Designing a minibinder against MobB

The target is molybdopterin guanine dinucleotide biosynthesis accessory protein MobB from Paenibacillus.

Target sequence: MPMTKVIGFAGYSGSGKTTIISSVLHLLKMKDYQVAVIKHDAHGHYKEETGADSTLFIQKGADSVITVSPDGLHTFEKQADFKIEKLIASLESMDYILIEGFKMAGHPKIIVFRTEGQRDILAHLEELEVQPIAIATDMDFSHKSIPVLNLNNPQLIVDFILALNP

Starting binder sequence: DDIEIIEVVLFYTVEGRDVTVTVRFTIDYETNKIRIEIELEDENGDPVFSYTFDADLDIDGILLPRLNDDGTFTMRVGNTFITLEN

Folding the sequences together gives this model.
Amino acid sequence: MPMTKVIGFAGYSGSGKTTIISSVLHLLKMKDYQVAVIKHDAHGHYKEETGADSTLFIQKGADSVITVSPDGLHTFEKQADFKIEKLIASLESMDYILIEGFKMAGHPKIIVFRTEGQRDILAHLEELEVQPIAIATDMDFSHKSIPVLNLNNPQLIVDFILALNP
Amino acid sequence: DDIEIIEVVLFYTVEGRDVTVTVRFTIDYETNKIRIEIELEDENGDPVFSYTFDADLDIDGILLPRLNDDGTFTMRVGNTFITLEN
Repeated sequence: MPMTKVIGFAGYSGSGKTTIISSVLHLLKMKDYQVAVIKHDAHGHYKEETGADSTLFIQKGADSVITVSPDGLHTFEKQADFKIEKLIASLESMDYILIEGFKMAGHPKIIVFRTEGQRDILAHLEELEVQPIAIATDMDFSHKSIPVLNLNNPQLIVDFILALNP
Repeated sequence: DDIEIIEVVLFYTVEGRDVTVTVRFTIDYETNKIRIEIELEDENGDPVFSYTFDADLDIDGILLPRLNDDGTFTMRVGNTFITLEN
């Protein structure tokens, strides 16, 4: 039995990560795969953009310091007793698990951005020694060692995901 | 106010029919409580099962809904097993 493939999508609010997850999900379901989607869906203390989603709201816990803002990734200090790794482990029956957010978790990630300002997520992850498995953008962009995928062509992203080794 | 929300949506296809199970966790770190909301939608997108319950956050183990041979789903939260009918 093939092992479940786990792929995260990380990016700032407005980067298109929710849209690409929906497109990838659709294409995977057309192939009759069993798919789970995990997202950090907080209707919290921080502003949301028009269009209803994707601002990650993480509030501090007793054992953690989490900083969240409308402009990006400030979750470097997140500590959570309810760990996503347990949810992932409980989804063994799925062919694919698509994860929106949770950039500090250990699963493989595709980094998503559409603007120069959003691109600084790469520098932040590099400082934390987190290397993405691919970059998805609609900008004119290349990287010396990380595959760059066209954000506006979900089939290429699905083809990449299907080709991944577990 | 120290709230975390995690939503897991399971997109099953069984013999060409799409069935969706949504599990929403609302975690309150101030009270150490977790609210769990479960919804099952049939192949037409109609809600056919809903269940909500609260638990202590120190709950041991979660098994998200798995499809059984008889077409039902089984979920575990701590020592509680929940069967979802479609």

All structures and effects on binding described here are computed predictions, not measurements.

1. What happens with V to T at position 9, in the binder's first strand? Prediction: binding is essentially unchanged. Both residues hydrogen-bond to target V37 through the backbone, which probably explains why a polar side chain of similar shape is tolerated. The starting design remains the parent, on which the next candidate is built.

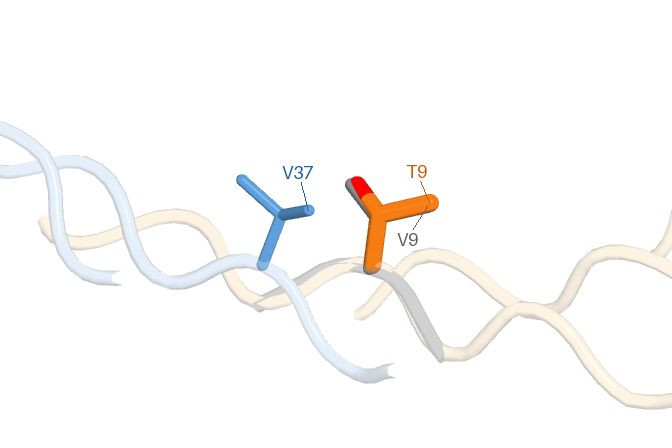
V to T at position 9 beside target V37, with the old side chain gray, the new one orange and target residues blue. Each close-up shows one of several predicted models, with close polar atoms joined by dashes; the description keeps to bonds found in a majority of the models.

2. What about I to L at position 62, in a binder loop? Prediction: the modelled interaction gets stronger. The side chain moves from target F82 to K86 and S90 as the binder repositions. Binder I59 and L64 gain backbone hydrogen bonds to target K86 and S90 respectively, and binder V8 reaches target L91. Leucine branches farther from the backbone, which may seat the loop better against this helix. This candidate becomes the parent.

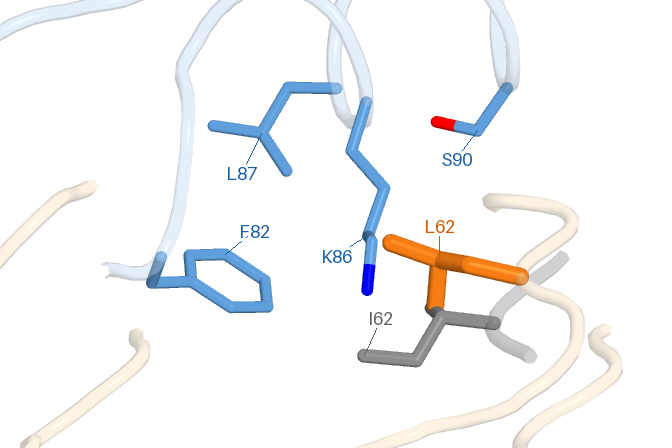
I to L at position 62, with target F82, K86, L87 and S90.

3. How does the binder fare with T to D at position 13, T to N at 31, L to F at 64 and L to P at 67? Prediction: binding is greatly reduced. Binder D13 gives up threonine's hydrogen bonds to target K29 and Q34 and sits near the similarly negative target D32. Binder F64 loses the backbone pairing with target S90. Either could contribute, as could a proline within a strand.

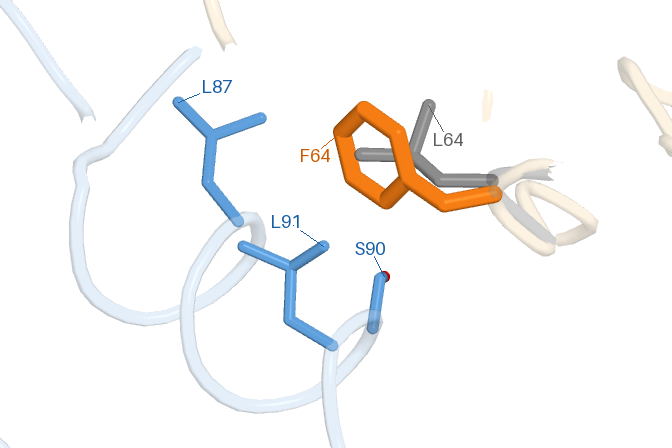
L to F at position 64, with target L87, S90 and L91 and the old binder overlaid on the new pose.

4. What follows from E to L at position 7, V to I at 8, L to F at 62 and R to K at 66? Prediction: the effect is negative. Binder K66 gains a salt bridge to target E92 and F62 reaches target L87, but I8 loses target L91 and I59 loses its hydrogen bond to target K86. The larger side chains may unsettle the fit along the helix.

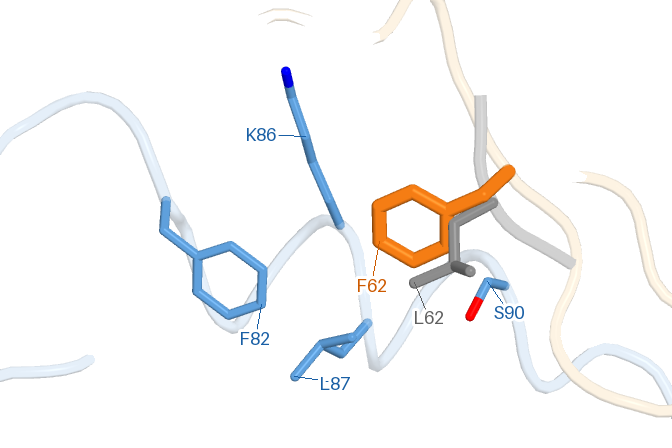
L to F at position 62, with target F82, K86, L87 and S90.

5. Take L to E at position 10 with L to F at 64: what changes? Prediction: the pair is expected to hurt badly, and no reliable binding arrangement emerges. The parent's L10 rests against target L91 and M94, a greasy patch where burying a charge would probably be costly, although F64 may share the blame.

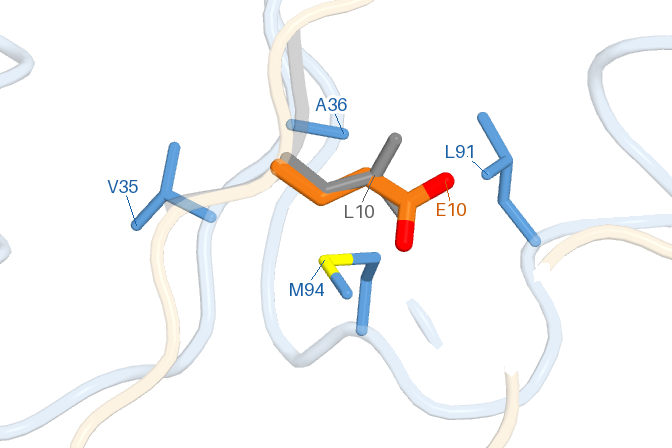
L to E at position 10, with target V35, A36, L91 and M94.

6. What do L to I at position 10 and L to P at 67 do? Prediction: the modelled interaction gets much weaker. Binder I10 keeps target L91 and M94 and adds A36, while its neighbors F11 and Y12 lose side-chain contact with target V35 and Q34 respectively. Binder position 67 lies off the interface, but proline lacks a backbone NH and could distort its strand.

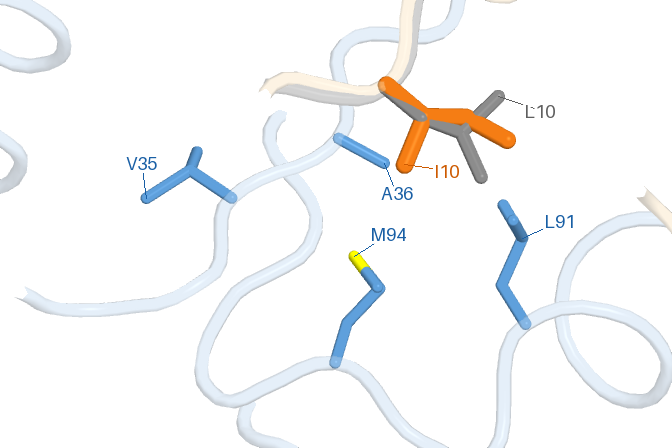
L to I at position 10, with target V35, A36, L91 and M94.

7. And L to M at position 10 with P to V at 47? Prediction: binding stays about level, so the parent is kept. Flexible, nonpolar methionine covers target L91 and M94 as leucine does, and binder position 47 is away from the interface. Binder Y12 loses its hydrogen bond to target S93 at no evident cost.

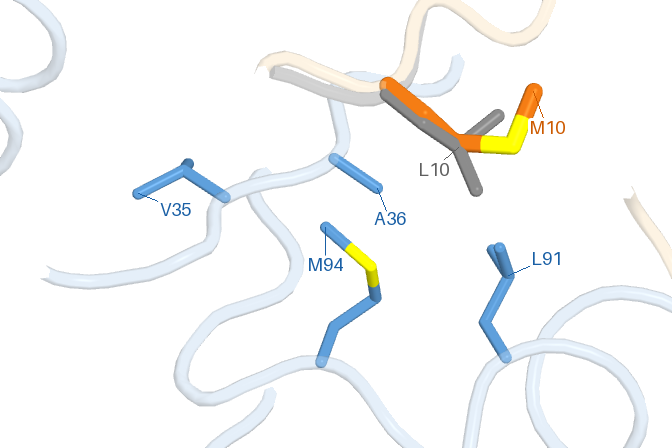
L to M at position 10, with target V35, A36, L91 and M94.

8. What comes of L to I at position 10, F to H at 11, V to R at 48 and L to F at 64? Prediction: the set is computed to be highly unfavorable, with no dependable placement of the binder. The parent's F11 lies against target L25, K29, V35 and V37. Smaller, more polar histidine may suit that largely nonpolar site poorly, but its effect is not isolated.

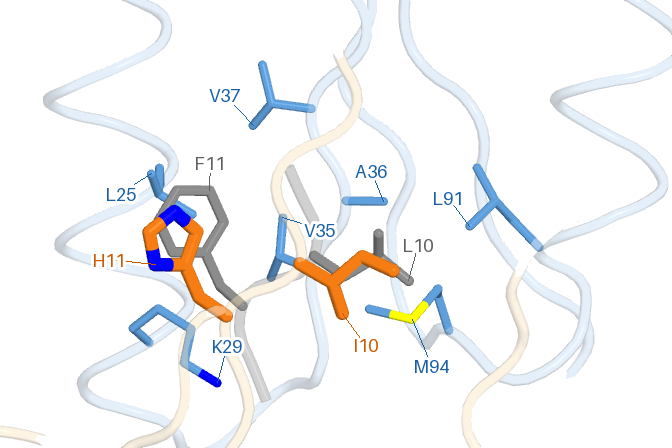
F to H at position 11 and L to I at 10, overlaid on the parent's pose, with target L25, K29, V35, A36, V37, L91 and M94.

9. How about Y to F at position 12 and Y to H at 29? Prediction: binding falls sharply. Binder F12 still touches target Q34 and M94 but lacks the hydroxyl that bonded to S93. Binder H29 loses tyrosine's faint contact around target F82, and the binder shifts. Candidate 7 tolerated losing the same hydrogen bond, so that loss alone is an unlikely explanation.

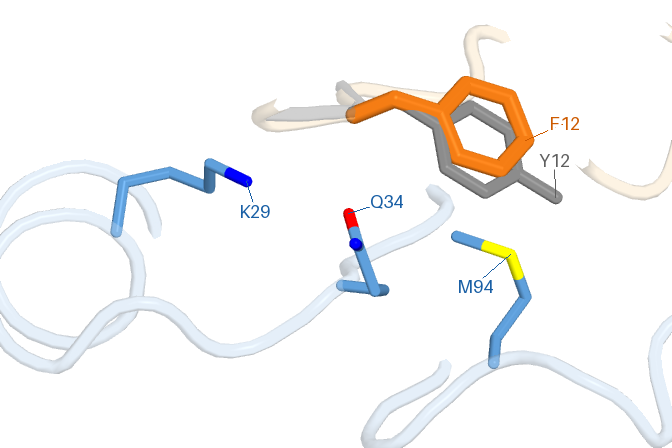
Y to F at position 12, with target K29, Q34 and M94 and the old binder overlaid on the new pose.

10. What is the effect of S to V at position 50 and L to I at 62? Prediction: it is strongly negative. Binder I62 leaves target K86 and S90 for F82, while binder I6 loses target L87 and V8 loses target L91. This largely reverses candidate 2 and points to position 62, though binder V50, off the interface, may also matter.

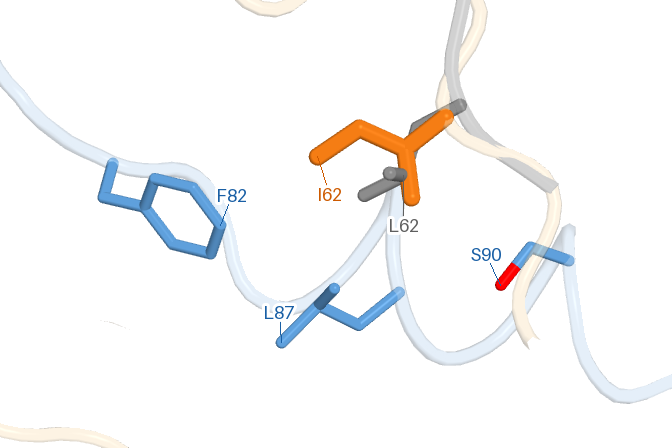
L to I at position 62, with target F82, L87 and S90 and the old binder overlaid on the new pose.

11. What if L to Y at position 10, T to Q at 13, I to W at 59 and R to N at 66 are combined? Prediction: the modelled interaction gets far weaker, and the binder cannot be placed with confidence. In the parent, these positions meet target L91 and M94, K29 and Q34, K86, and S93 respectively. The new aromatic rings may crowd the interface, but no single cause can be assigned.

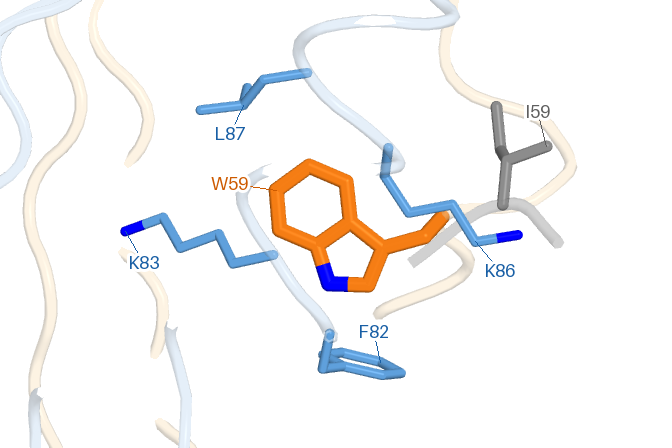
I to W at position 59, with target F82, K83, K86 and L87.

12. Where do Y to K at position 29 and L to V at 62 lead? Prediction: they are expected to hurt considerably. Binder V62 only grazes target S90 and no longer reaches K86, suggesting that valine is too short. Binder K29 also loses tyrosine's light touch on target A80, D81 and F82, and the binder settles differently.

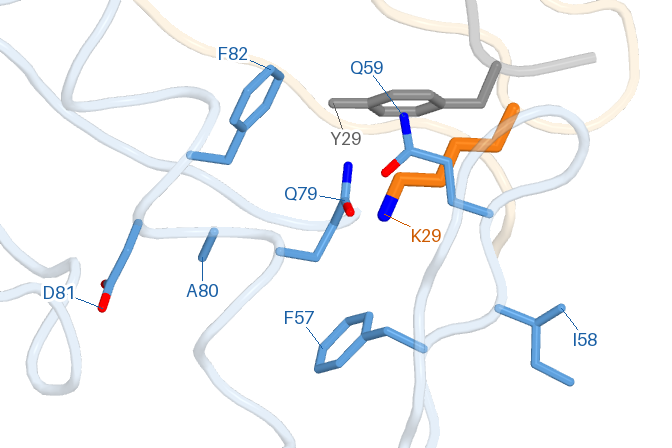
Y to K at position 29, with target residues including Q79, A80, D81 and F82.

13. What results from I to M at position 3, V to I at 8, F to W at 25 and L to Y at 62? Prediction: binding is much reduced. Binder M3 gains target Y46, and W25 stays against target F82 and L87. However, binder Y62 loses hold of the target, and I8 and L10 both lose target L91. Added bulk plausibly displaces the binder from the helix.

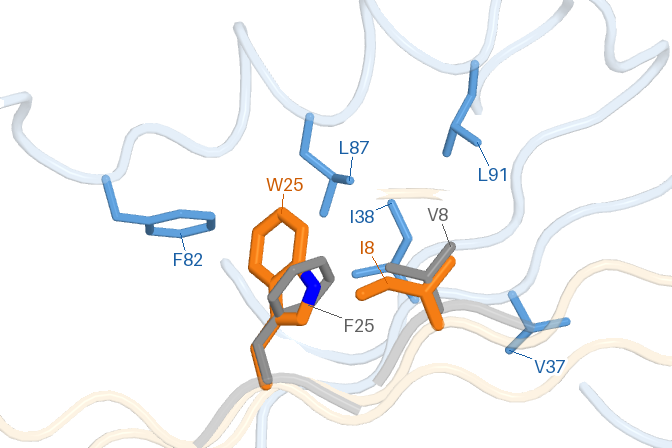
V to I at position 8 and F to W at 25, with target V37, I38, F82, L87 and L91 and the old binder overlaid on the new pose.

14. How do D to N at position 2 and F to Y at 11 play out? Prediction: binding is improved. Binder N2 hydrogen-bonds to the backbone of target H45, which aspartate only brushed. Binder Y11 preserves phenylalanine's contacts with target L25, K29, V35 and V37. Either substitution could be responsible, and both pass into the new parent.

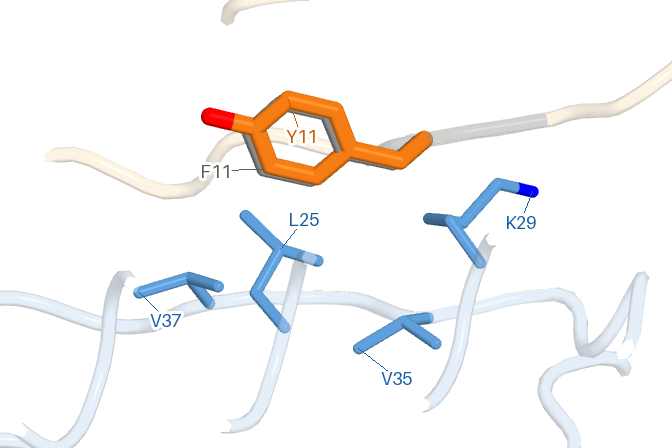
F to Y at position 11, with target L25, K29, V35 and V37.

15. What happens with V to T at position 9, L to I at 62, L to T at 63 and N to Q at 86? Prediction: the combination is computed to be very unfavorable. Binder T9 keeps its backbone pairing, but I62 comes away from the target and V8 loses target L87 and L91. Given candidates 1, 2 and 10, isoleucine at 62 is the likeliest cause.

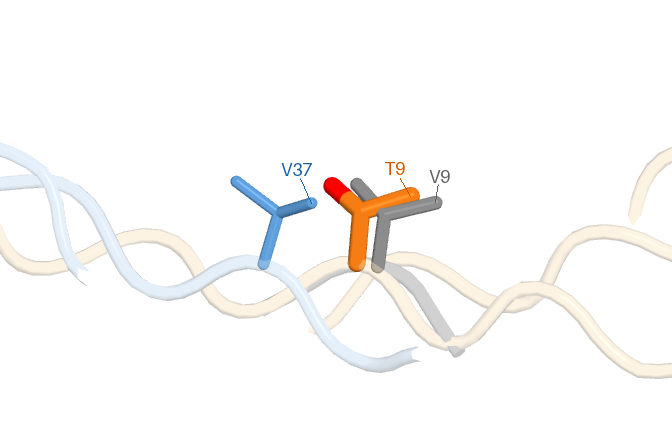
V to T at position 9, with target V37.

16. What about D to S at position 1, F to L at 53, L to R at 63 and N to D at 79? Prediction: the effect is positive, and all four enter the parent. Binder S1 and R63 merely skim target H45 and S90 respectively, while L53 and D79 lie off the interface. Elsewhere, binder I5 regains contact with target D41, and binder R24 forms a salt bridge to it. The substituted residues' own contacts do not explain the gain.

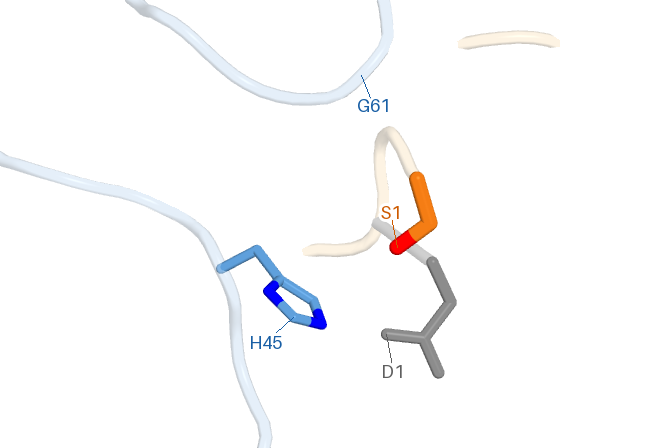
D to S at position 1, with target H45 and G61.

17. What do V to T at position 9 and R to E at 63 bring? Prediction: the modelled interaction gets weaker. Their own contacts are unchanged, but binder V8 loses target L87 and L91, and binder L62 loses target S90. Since threonine alone was neutral in candidate 1, the charge reversal beside L62 is the more likely cause.

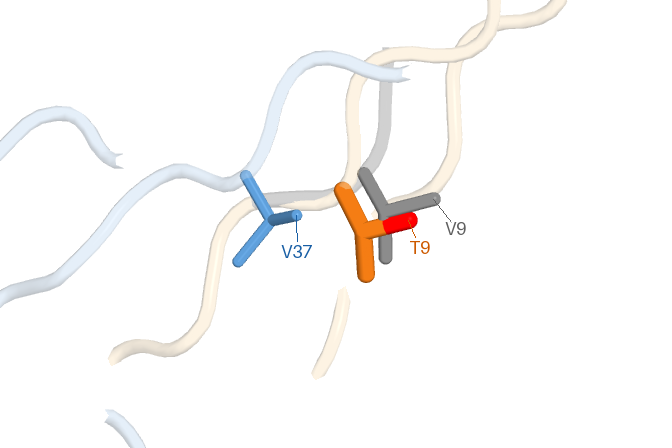
V to T at position 9, with target V37.

18. How does the binder respond to N to L at position 2, E to R at 7, Y to T at 12 and R to T at 24? Prediction: binding drops steeply. Salt bridges from binder E7 to target K39 and from binder R24 to target D41 disappear, and binder T12 gives up tyrosine's contacts with target S93 and M94. These losses probably outweigh binder L2's new contact with target V65.

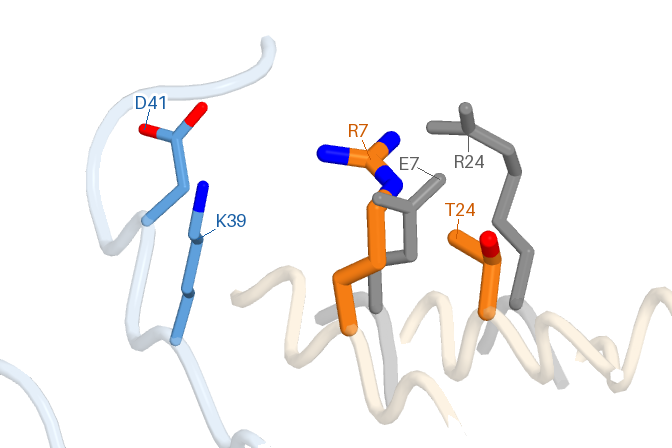
E to R at position 7 and R to T at 24, with target K39 and D41.

Candidate 16 is the best design overall, with a confidently modelled interface and much better predicted binding than the start. It carries the substitutions from candidates 2, 14 and 16.

Final binder sequence: SNIEIIEVVLYYTVEGRDVTVTVRFTIDYETNKIRIEIELEDENGDPVFSYTLDADLDIDGLRLPRLNDDGTFTMRVGDTFITLEN

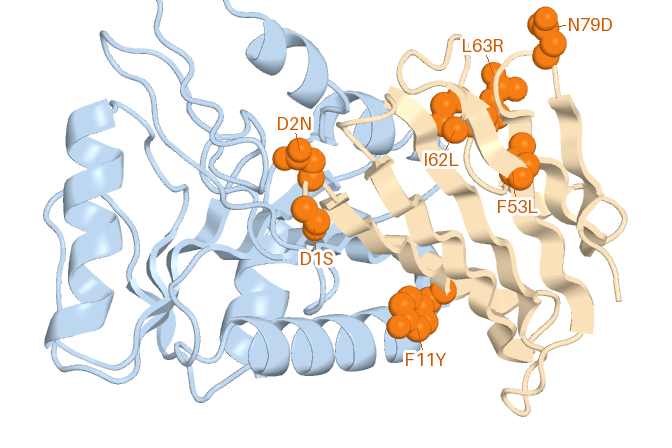
The final complex, with the target pale blue, the binder pale orange and side chains that differ from the start as orange spheres.

The predictions favor a binder whose first strand pairs, backbone to backbone, with target V35, V37, K39 and D41. Nonpolar binder residues I6, V8, L10 and F25 cover the patch formed by target I38, F82, L87, L91 and M94, and methionine also appears acceptable at position 10. The favored designs have an aromatic ring at binder position 11 against target L25 and K29, tyrosine at 12 and a hydrogen-bonding threonine at 13. Binder E7 and R24 complement the charges of target K39 and D41.

The clearest preference, and the only gain traced to a single substitution, is leucine at binder position 62 against target K86 and S90, supported by L64 against target L91. Candidates with isoleucine, valine or an aromatic residue at 62 all have weaker predicted binding. On evidence from combined substitutions only, the predictions also favor avoiding acidic residues at binder positions 10, 13 and 63, extra bulk at 8 and 64, loss of tyrosine at 29, and proline at 67.